# Variants of a minibinder against a Sulfolobaceae zinc-ribbon protein

The target is a zinc-ribbon domain-containing protein from Sulfolobaceae.

Target sequence: MQKTYTGRYVNIPLLAQEINNLFLSEGWESQVMQLTTPMMMQPGMPQYYDYEIRAMKKGHFHHVENVIVRLRGYPNEFSIIVEEEHIGPLGRELINHRLFGTIDKQITDGMYDMPLPMQQQPMPTPQQPMSQPMAQTAGIRCSQCGYQNPPGAKFCLNCGTKLF

Starting binder sequence: QRRYRYYARAYIYYYNDRYALFRIFIYDRYNNYVSGAKVKLYANGRPYRGFSYYFDRDFEDHLDDILEAIRDYLRRKYGMDVDFYYRQ

In silico complex, binder last:
Amino acid sequence: MQKTYTGRYVNIPLLAQEINNLFLSEGWESQVMQLTTPMMMQPGMPQYYDYEIRAMKKGHFHHVENVIVRLRGYPNEFSIIVEEEHIGPLGRELINHRLFGTIDKQITDGMYDMPLPMQQQPMPTPQQPMSQPMAQTAGIRCSQCGYQNPPGAKFCLNCGTKLF
Amino acid sequence: QRRYRYYARAYIYYYNDRYALFRIFIYDRYNNYVSGAKVKLYANGRPYRGFSYYFDRDFEDHLDDILEAIRDYLRRKYGMDVDFYYRQ
């Protein structure tokens, strides 16, 4: 099973940590390994990531289930890949409802998006001293802190004041 | 002690001497995802409005206090009585 994500700039290390924590919260033994690859010296290339999350749980009658998840690619184009050969019924439930349910929703909700590409974005010019980059004109500026919020935000992302 | 209906994992996403950014993932006690929050805390605060917390440059030394302030904020603004599990 595999899903590829594009159209965002995602914090891959944080995503790897939360995937691992979902397995831990379900009572699995789980660990994250960053697989080292030689650095590609190409100008303008974002950081390449290759994480392996190995999860294990004892099932019924001392059977052991294994789930191996690969998280690899670039912040703007990456894949979540599940190795099919090791998956038992408990692992399949987690993959369907947590990995491709919960994590997928969190990704599409922007929870892993790099805010103001802090590592690669120059200091904001006079237009955005303390706000997110303006992507849309329909958002609400917070009356308490002045932060420009995206459309649909019920509460200010910067200070938590109710917007509507 | 009161039993919490929710728990959260908080990640320090970025910080400098002016502010800190958090990502907070909120789950119910059955591990269903309830909501996420993006929280920005200012070092010098905003004394009159909204959620504020004052901290020095080394805010890691104040992390427990910061998480408690976020817990109080979530309870007041959203009615969520949340237990935190800190993650780095």

All structures and binding effects described here are computational estimates that only experiments could confirm.

## R9K + R46K + R49M

Applied to the starting design, the first parent, R9K + R46K + R49M is predicted to be very harmful, leaving no reliable complex. Binder R9, on the first strand, forms a salt bridge with target E18 and lies against target N21, while the other two arginines make no lasting contact. Lysine keeps the charge but may lack the reach and broad hydrogen-bonding group this site needs, although the accompanying edits could also be responsible.

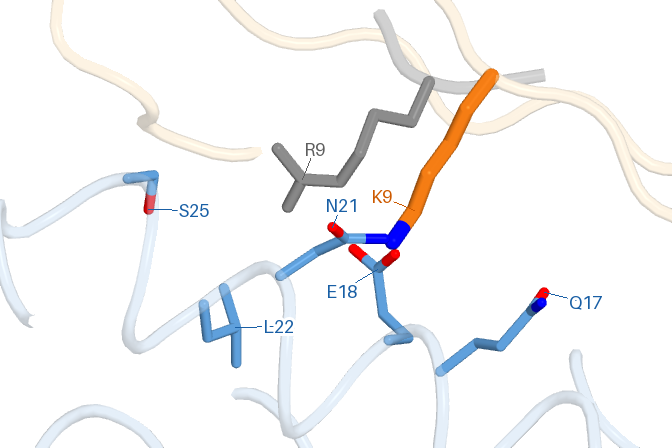
R9K on the parent's pose, with the old side chain in gray, the new in orange, and target residues including E18 and N21 in blue. Only one of the repeated predictions is pictured each time, with dashes for its possible hydrogen bonds; the text follows the consensus of the predictions, so the two can differ.

## Y7F + Y13G + K38M

Predicted binding is sharply reduced by Y7F + Y13G + K38M. In the parent, loop residue Y13 rests on target N11, L14, M114 and P115 and hydrogen-bonds to the target backbone. Binder K38, on the third strand, bonds to the backbone of target G110, whereas binder Y7 only grazes target S25. Glycine removes a broad aromatic surface and methionine a hydrogen-bond donor, so either could explain why the variant cannot be placed reliably.

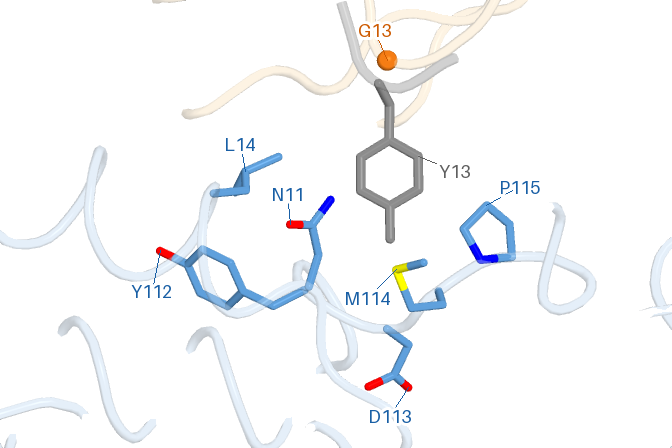
Y13G on the parent's pose, near target N11, L14, M114 and P115.

## F25N + K77L

The modelled interaction gets much weaker with F25N + K77L, and no dependable pose emerges. Binder F25, on the second strand, sits among target E18, Q106, M111 and Y112, while K77 in the binder's helix has no steady partner. A small polar asparagine probably cannot fill the space occupied by the ring, making it the likelier cause.

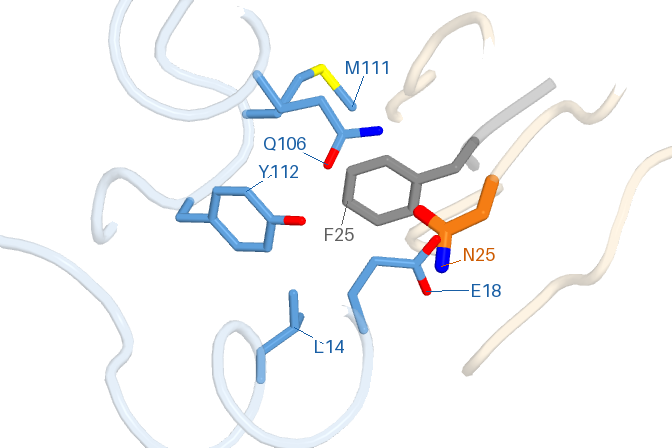
F25N on the parent's pose, among target L14, E18, Q106, M111 and Y112.

## R23P + Y73E + M80I

R23P + Y73E + M80I is predicted to be beneficial and becomes the parent. Binder R23, on the second strand, lies against target L14 and M111 and bonds to the backbone of M111 and D113, whereas proline only brushes L14 and M111. The other edited positions have no steady target contact before or after.

As the binder shifts, its K38 gains a hydrogen bond to the backbone of target D113, while its Y13 loses that bond and its contact with target P115. Removing the long arginine may let the surfaces settle differently, but no single edit can be credited.

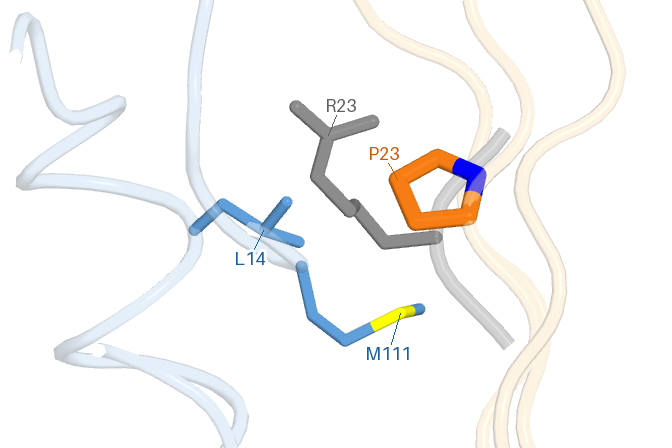
R23P in the new pose, beside target L14 and M111.

## Y7T + F22L + F51Y

With Y7T + F22L + F51Y, predicted binding is essentially unchanged, and the parent is kept. Threonine gives up the faint contact between binder Y7 and target S25, and the other two strand positions engage the target in neither design. The pose moves and binder N31 loses some contact with target S25 and E26, apparently at little cost.

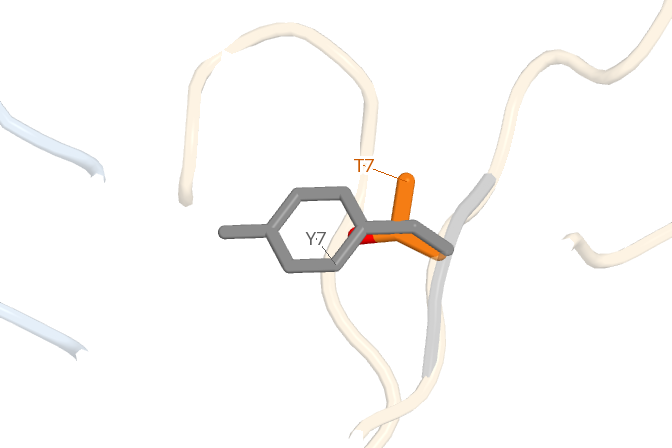
Y7T in the new pose, with no target residue close enough to draw.

## Y13H + G36V

The pair Y13H + G36V is predicted to be strongly deleterious. In this parent, binder Y13 only grazes target N11, and binder G36, on the third strand, only grazes target M111. Such light contacts do not by themselves explain the loss of a credible complex. A branched valine might crowd M111 or strain a backbone suited to glycine, though the histidine may contribute too.

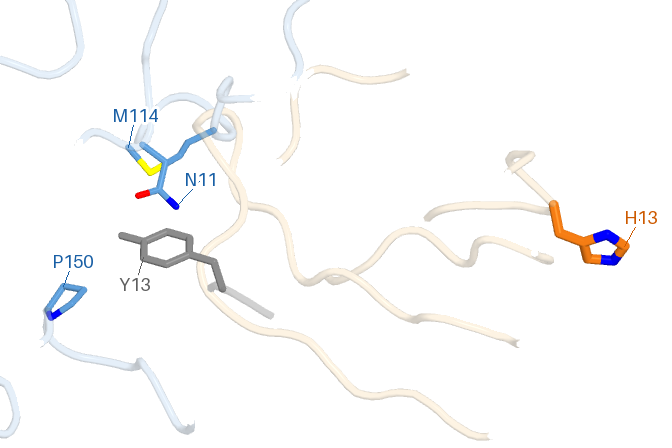
Y13H on the parent's pose, near target N11, M114 and P150.

## F25W + N32Y

F25W + N32Y greatly reduces predicted binding and yields no trustworthy pose. Tryptophan keeps binder position 25 aromatic but may be too large for the space between target E18, Q106, M111 and Y112. Together with the asparagine variant, this suggests a site sensitive to size. However, the second edit replaces a loop asparagine that hydrogen-bonds to target R98, so the cause remains open.

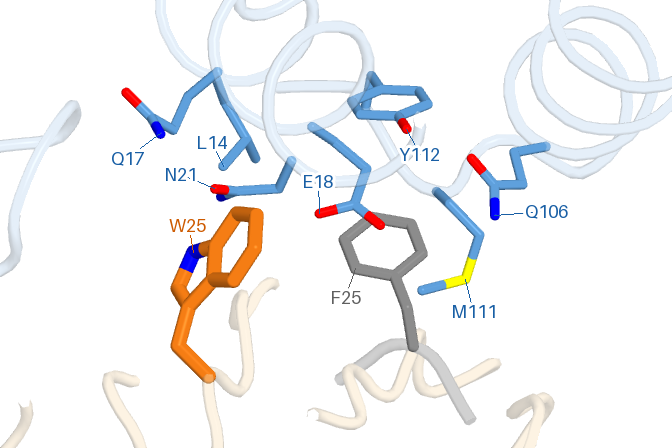
F25W on the parent's pose, among target residues including E18, Q106, M111 and Y112.

## N31Y + A37Y + R87D

Combining N31Y + A37Y + R87D makes the modelled interaction far weaker, with no well-defined complex. Binder N31 ties its loop to target S25 and E26 through hydrogen bonds, and its backbone bonds to target R98. Tyrosine is unlikely to reproduce this compact polar arrangement. A second bulky ring at binder position 37 could crowd target M111, which alanine only skims, while binder R87 has no regular contact to lose.

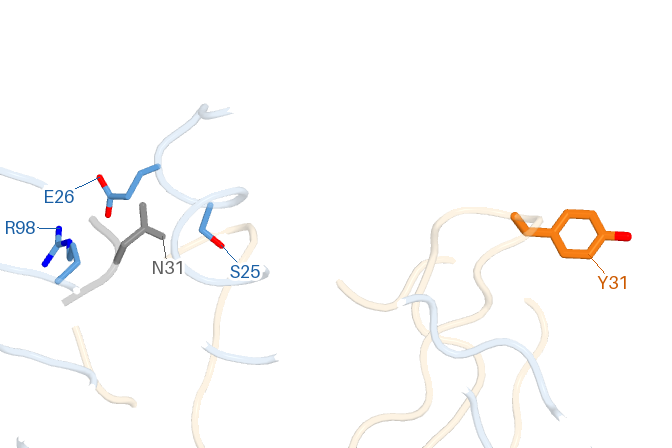
N31Y on the parent's pose, beside target S25, E26 and R98.

## I12M + K38M

The variant I12M + K38M is predicted to be very harmful. Binder I12 makes only glancing contact with target L157, but binder K38 lies along target M111 and bonds to the backbone of G110 and D113. Methionine can imitate the nonpolar stem of lysine but cannot donate hydrogen bonds to backbone carbonyls. K38M has now twice accompanied the loss of a reliable pose, which implicates the amino group without isolating it.

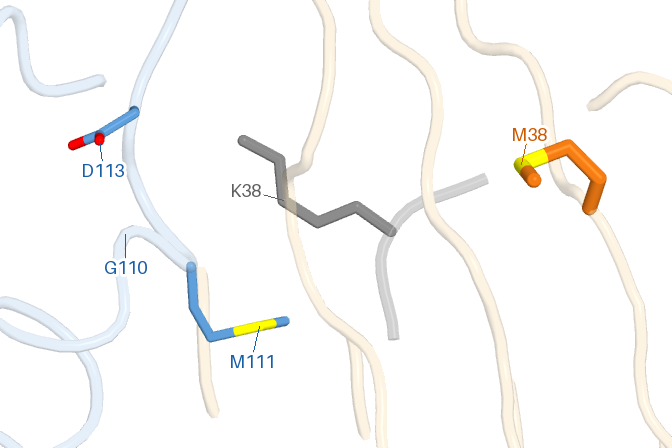
K38M on the parent's pose, beside target G110, M111 and D113.

## Y7W + G36T + E60D

Predicted binding falls steeply with Y7W + G36T + E60D, and the binder's placement becomes uncertain. In the parent, Y7 and G36 lightly touch target S25 and M111, respectively, and helix residue E60 has no stable partner. Threonine, like valine, branches close to the backbone, again suggesting limited room at binder position 36. The larger ring at position 7 is another possible cause.

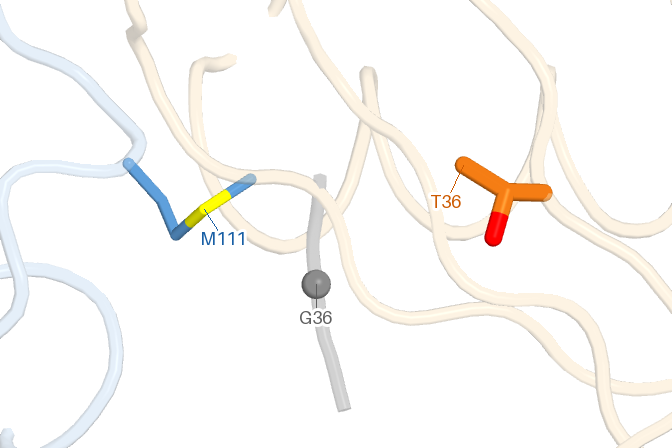
G36T on the parent's pose, next to target M111.

## S35A + N44D + S52R

The modelled interaction gets stronger with S35A + N44D + S52R, and all three edits are carried forward. These positions, on the third strand, a loop and the fourth strand, make no persistent target contact in either design. The pose nevertheless shifts: binder Y13 regains its bond to the backbone of target D113, binder Y14 meets target P115, and binder F25 reaches target L14. Binder R9 loses a hydrogen bond to target S25. The benefit appears indirect and cannot be assigned to one edit.

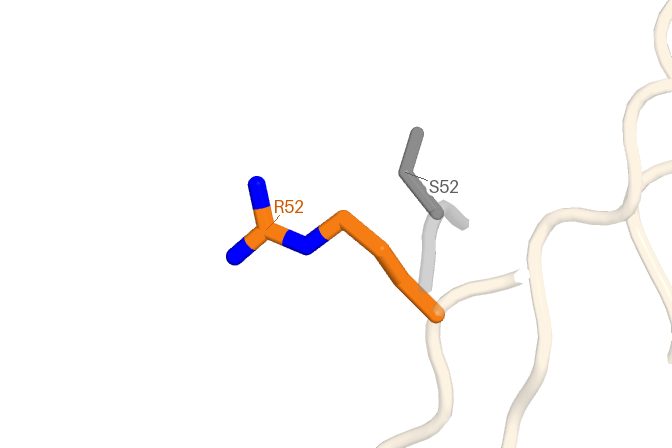
S52R in the new pose, with no target residue near enough to show.

## G50I + H62N

G50I + H62N is predicted to be neutral, so the parent stays. Neither binder position 50, on the fourth strand, nor position 62, in the helix, holds a contact with the target before or after. The pose moves somewhat, but the outcome is consistent with two positions that tolerate these side chains.

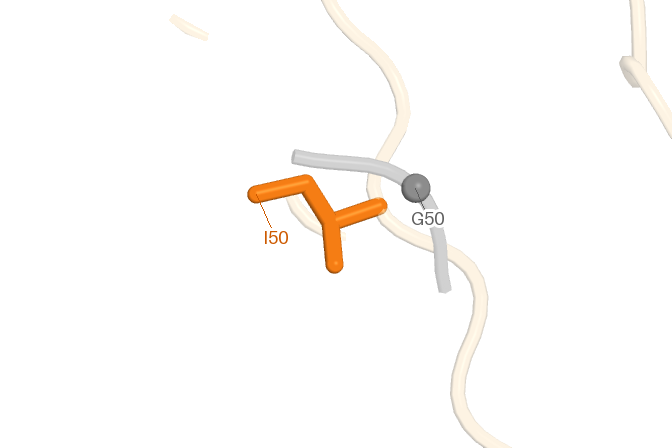
G50I in the new pose, with no target residue within drawing range.

## A37L + G50I

Predicted binding is improved by A37L + G50I, which becomes the parent. Binder L37 touches target M111 only lightly, as alanine does, and I50 has no steady partner. In the adjusted pose, binder A20 meets target F155, the backbone of binder D44 bonds to target K154, and binder R9 recovers its bond to target S25. In exchange, binder Y13 and N32 lose their bonds to target D113 and R98, and binder Y14 leaves target P115.

Because G50I brings no gain alongside H62N, leucine is the likelier contributor, though it is never tested alone. The gain may reflect better seating against the target's zinc-ribbon region.

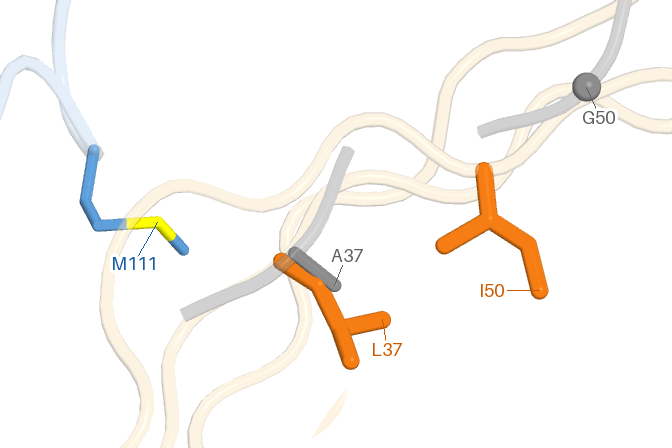
A37L + G50I, shown with target M111.

## Y11L + Y14L

Y11L + Y14L is predicted to be deleterious and is not retained. At binder loop position 11, leucine still lies against target L14, Q17 and E18, but cannot make the tyrosine's hydrogen bonds to E18 and N21. Binder position 14 moves from target Q120 and L157 to G152 and A153. The shift also separates binder Y13 and F22 from target P115 and F155, and breaks the bond from binder R9 to target S25. Nonpolar contact alone may be insufficient at position 11, although either edit could drive the loss.

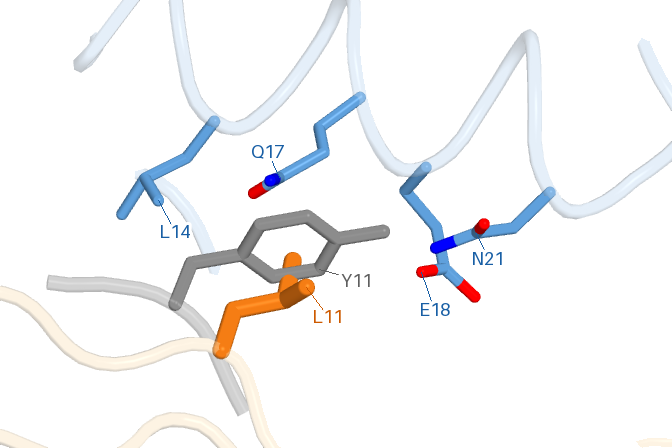
Y11L beside target L14, Q17, E18 and N21.

## Y11F + Y27F + A43F

With Y11F + Y27F + A43F, the modelled interaction gets much weaker and no convincing pose remains. The first two edits keep the rings but remove the hydroxyls linking binder Y11 to target E18 and N21, and binder Y27 to target E18 and Q106. This could leave the E18 carboxylate partly buried and short of partners. Binder A43 also sits against target A153 and shares a backbone hydrogen bond with target K154, a close approach that phenylalanine might obstruct.

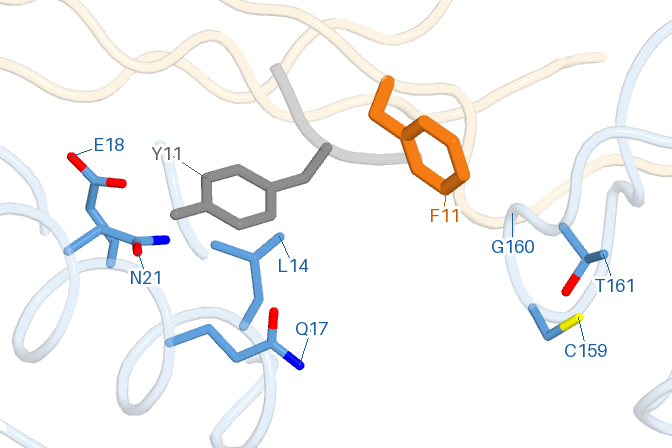
Y11F on the parent's pose, near target residues including L14, Q17, E18 and N21.

## F22L + F25A + K38M

A large reduction in predicted binding follows F22L + F25A + K38M, which has no reliable bound arrangement. Alanine removes the ring that spans target L14, E18, Q106, M111 and Y112, and methionine again removes the donor to the backbone of target G110 and D113. F22L appears in an earlier neutral variant, but binder F22 now rests on target F155, so that tolerance may no longer apply.

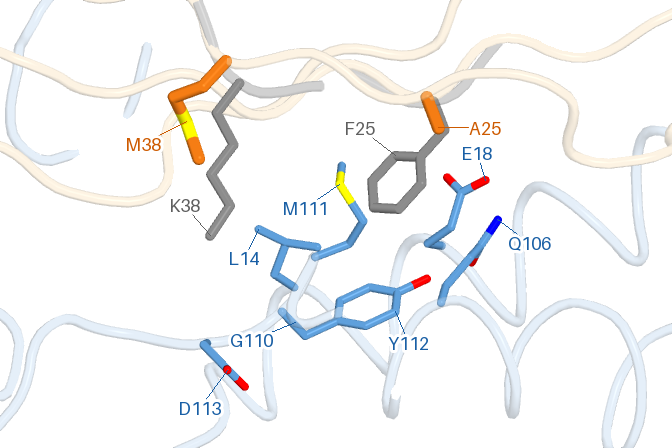
F25A + K38M on the parent's pose, with target residues including E18, G110, M111 and D113.

## G36I + D44E + Y54L

G36I + D44E + Y54L is predicted to be highly harmful, and the complex is no longer well defined. Isoleucine is another branched replacement for the binder glycine next to target M111, and it fares like valine and threonine. Binder D44 bonds to target K154 through its backbone, which glutamate could in principle preserve. Binder Y54 lies against target K105, so losing that ring may add to the damage.

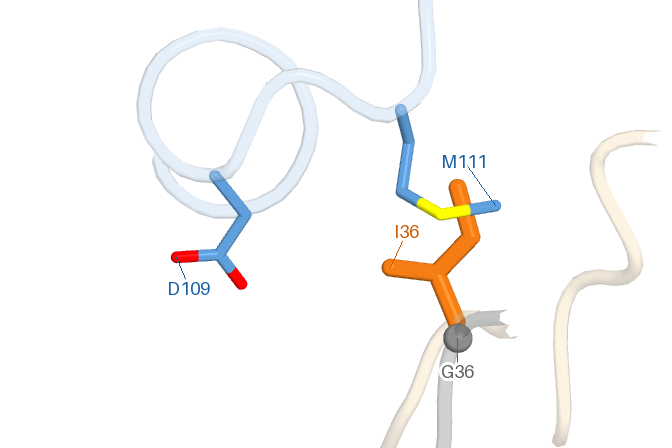
G36I on the parent's pose, near target D109 and M111.

## R23P + S35A + A37L + N44D + G50I + S52R + Y73E + M80I

The best design overall is the parent established by A37L + G50I. It carries these eight edits, and its predicted binding is greatly improved over the start, with a confidently modelled interface.

Final binder sequence: QRRYRYYARAYIYYYNDRYALFPIFIYDRYNNYVAGLKVKLYADGRPYRIFRYYFDRDFEDHLDDILEAIRDELRRKYGIDVDFYYRQ

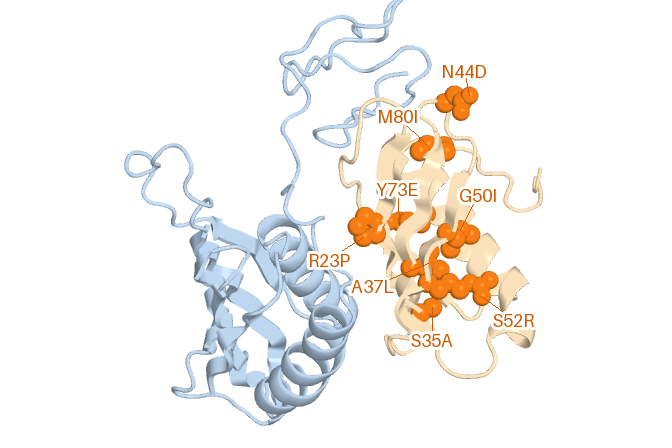
The final complex, with the target in pale blue, the binder in pale orange and side chains that differ from the start as orange spheres.

The predictions favor a binder that surrounds target E18 with polar partners: arginine at position 9 for the salt bridge, and tyrosines at 11 and 27 for hydrogen bonds. They also favor phenylalanine at binder position 25, between the target's helices and M111, and lysine at 38 to reach the backbone of target G110 and D113. A compact asparagine at binder position 31 suits target S25 and E26, while binder Y13 covers target M114 and P115, and binder Y33 and Y54 lie along the helix bearing target K105.

At the zinc ribbon, the modelled interface offers target F155 a nonpolar patch of binder I12, A20, F22 and I80, and binds target K154 through the backbone of binder A43 and D44.

The predicted gains come from edits at the margins or away from the interface, with the central side chains preserved. Since every variant combines edits, preferences at single positions remain inferences. Within that limit, the predictions favor avoiding branched residues at binder position 36, a smaller or larger side chain at 25, bulky rings at 31 and 43, and any edit that strips the hydrogen-bond donors from 11, 27 or 38.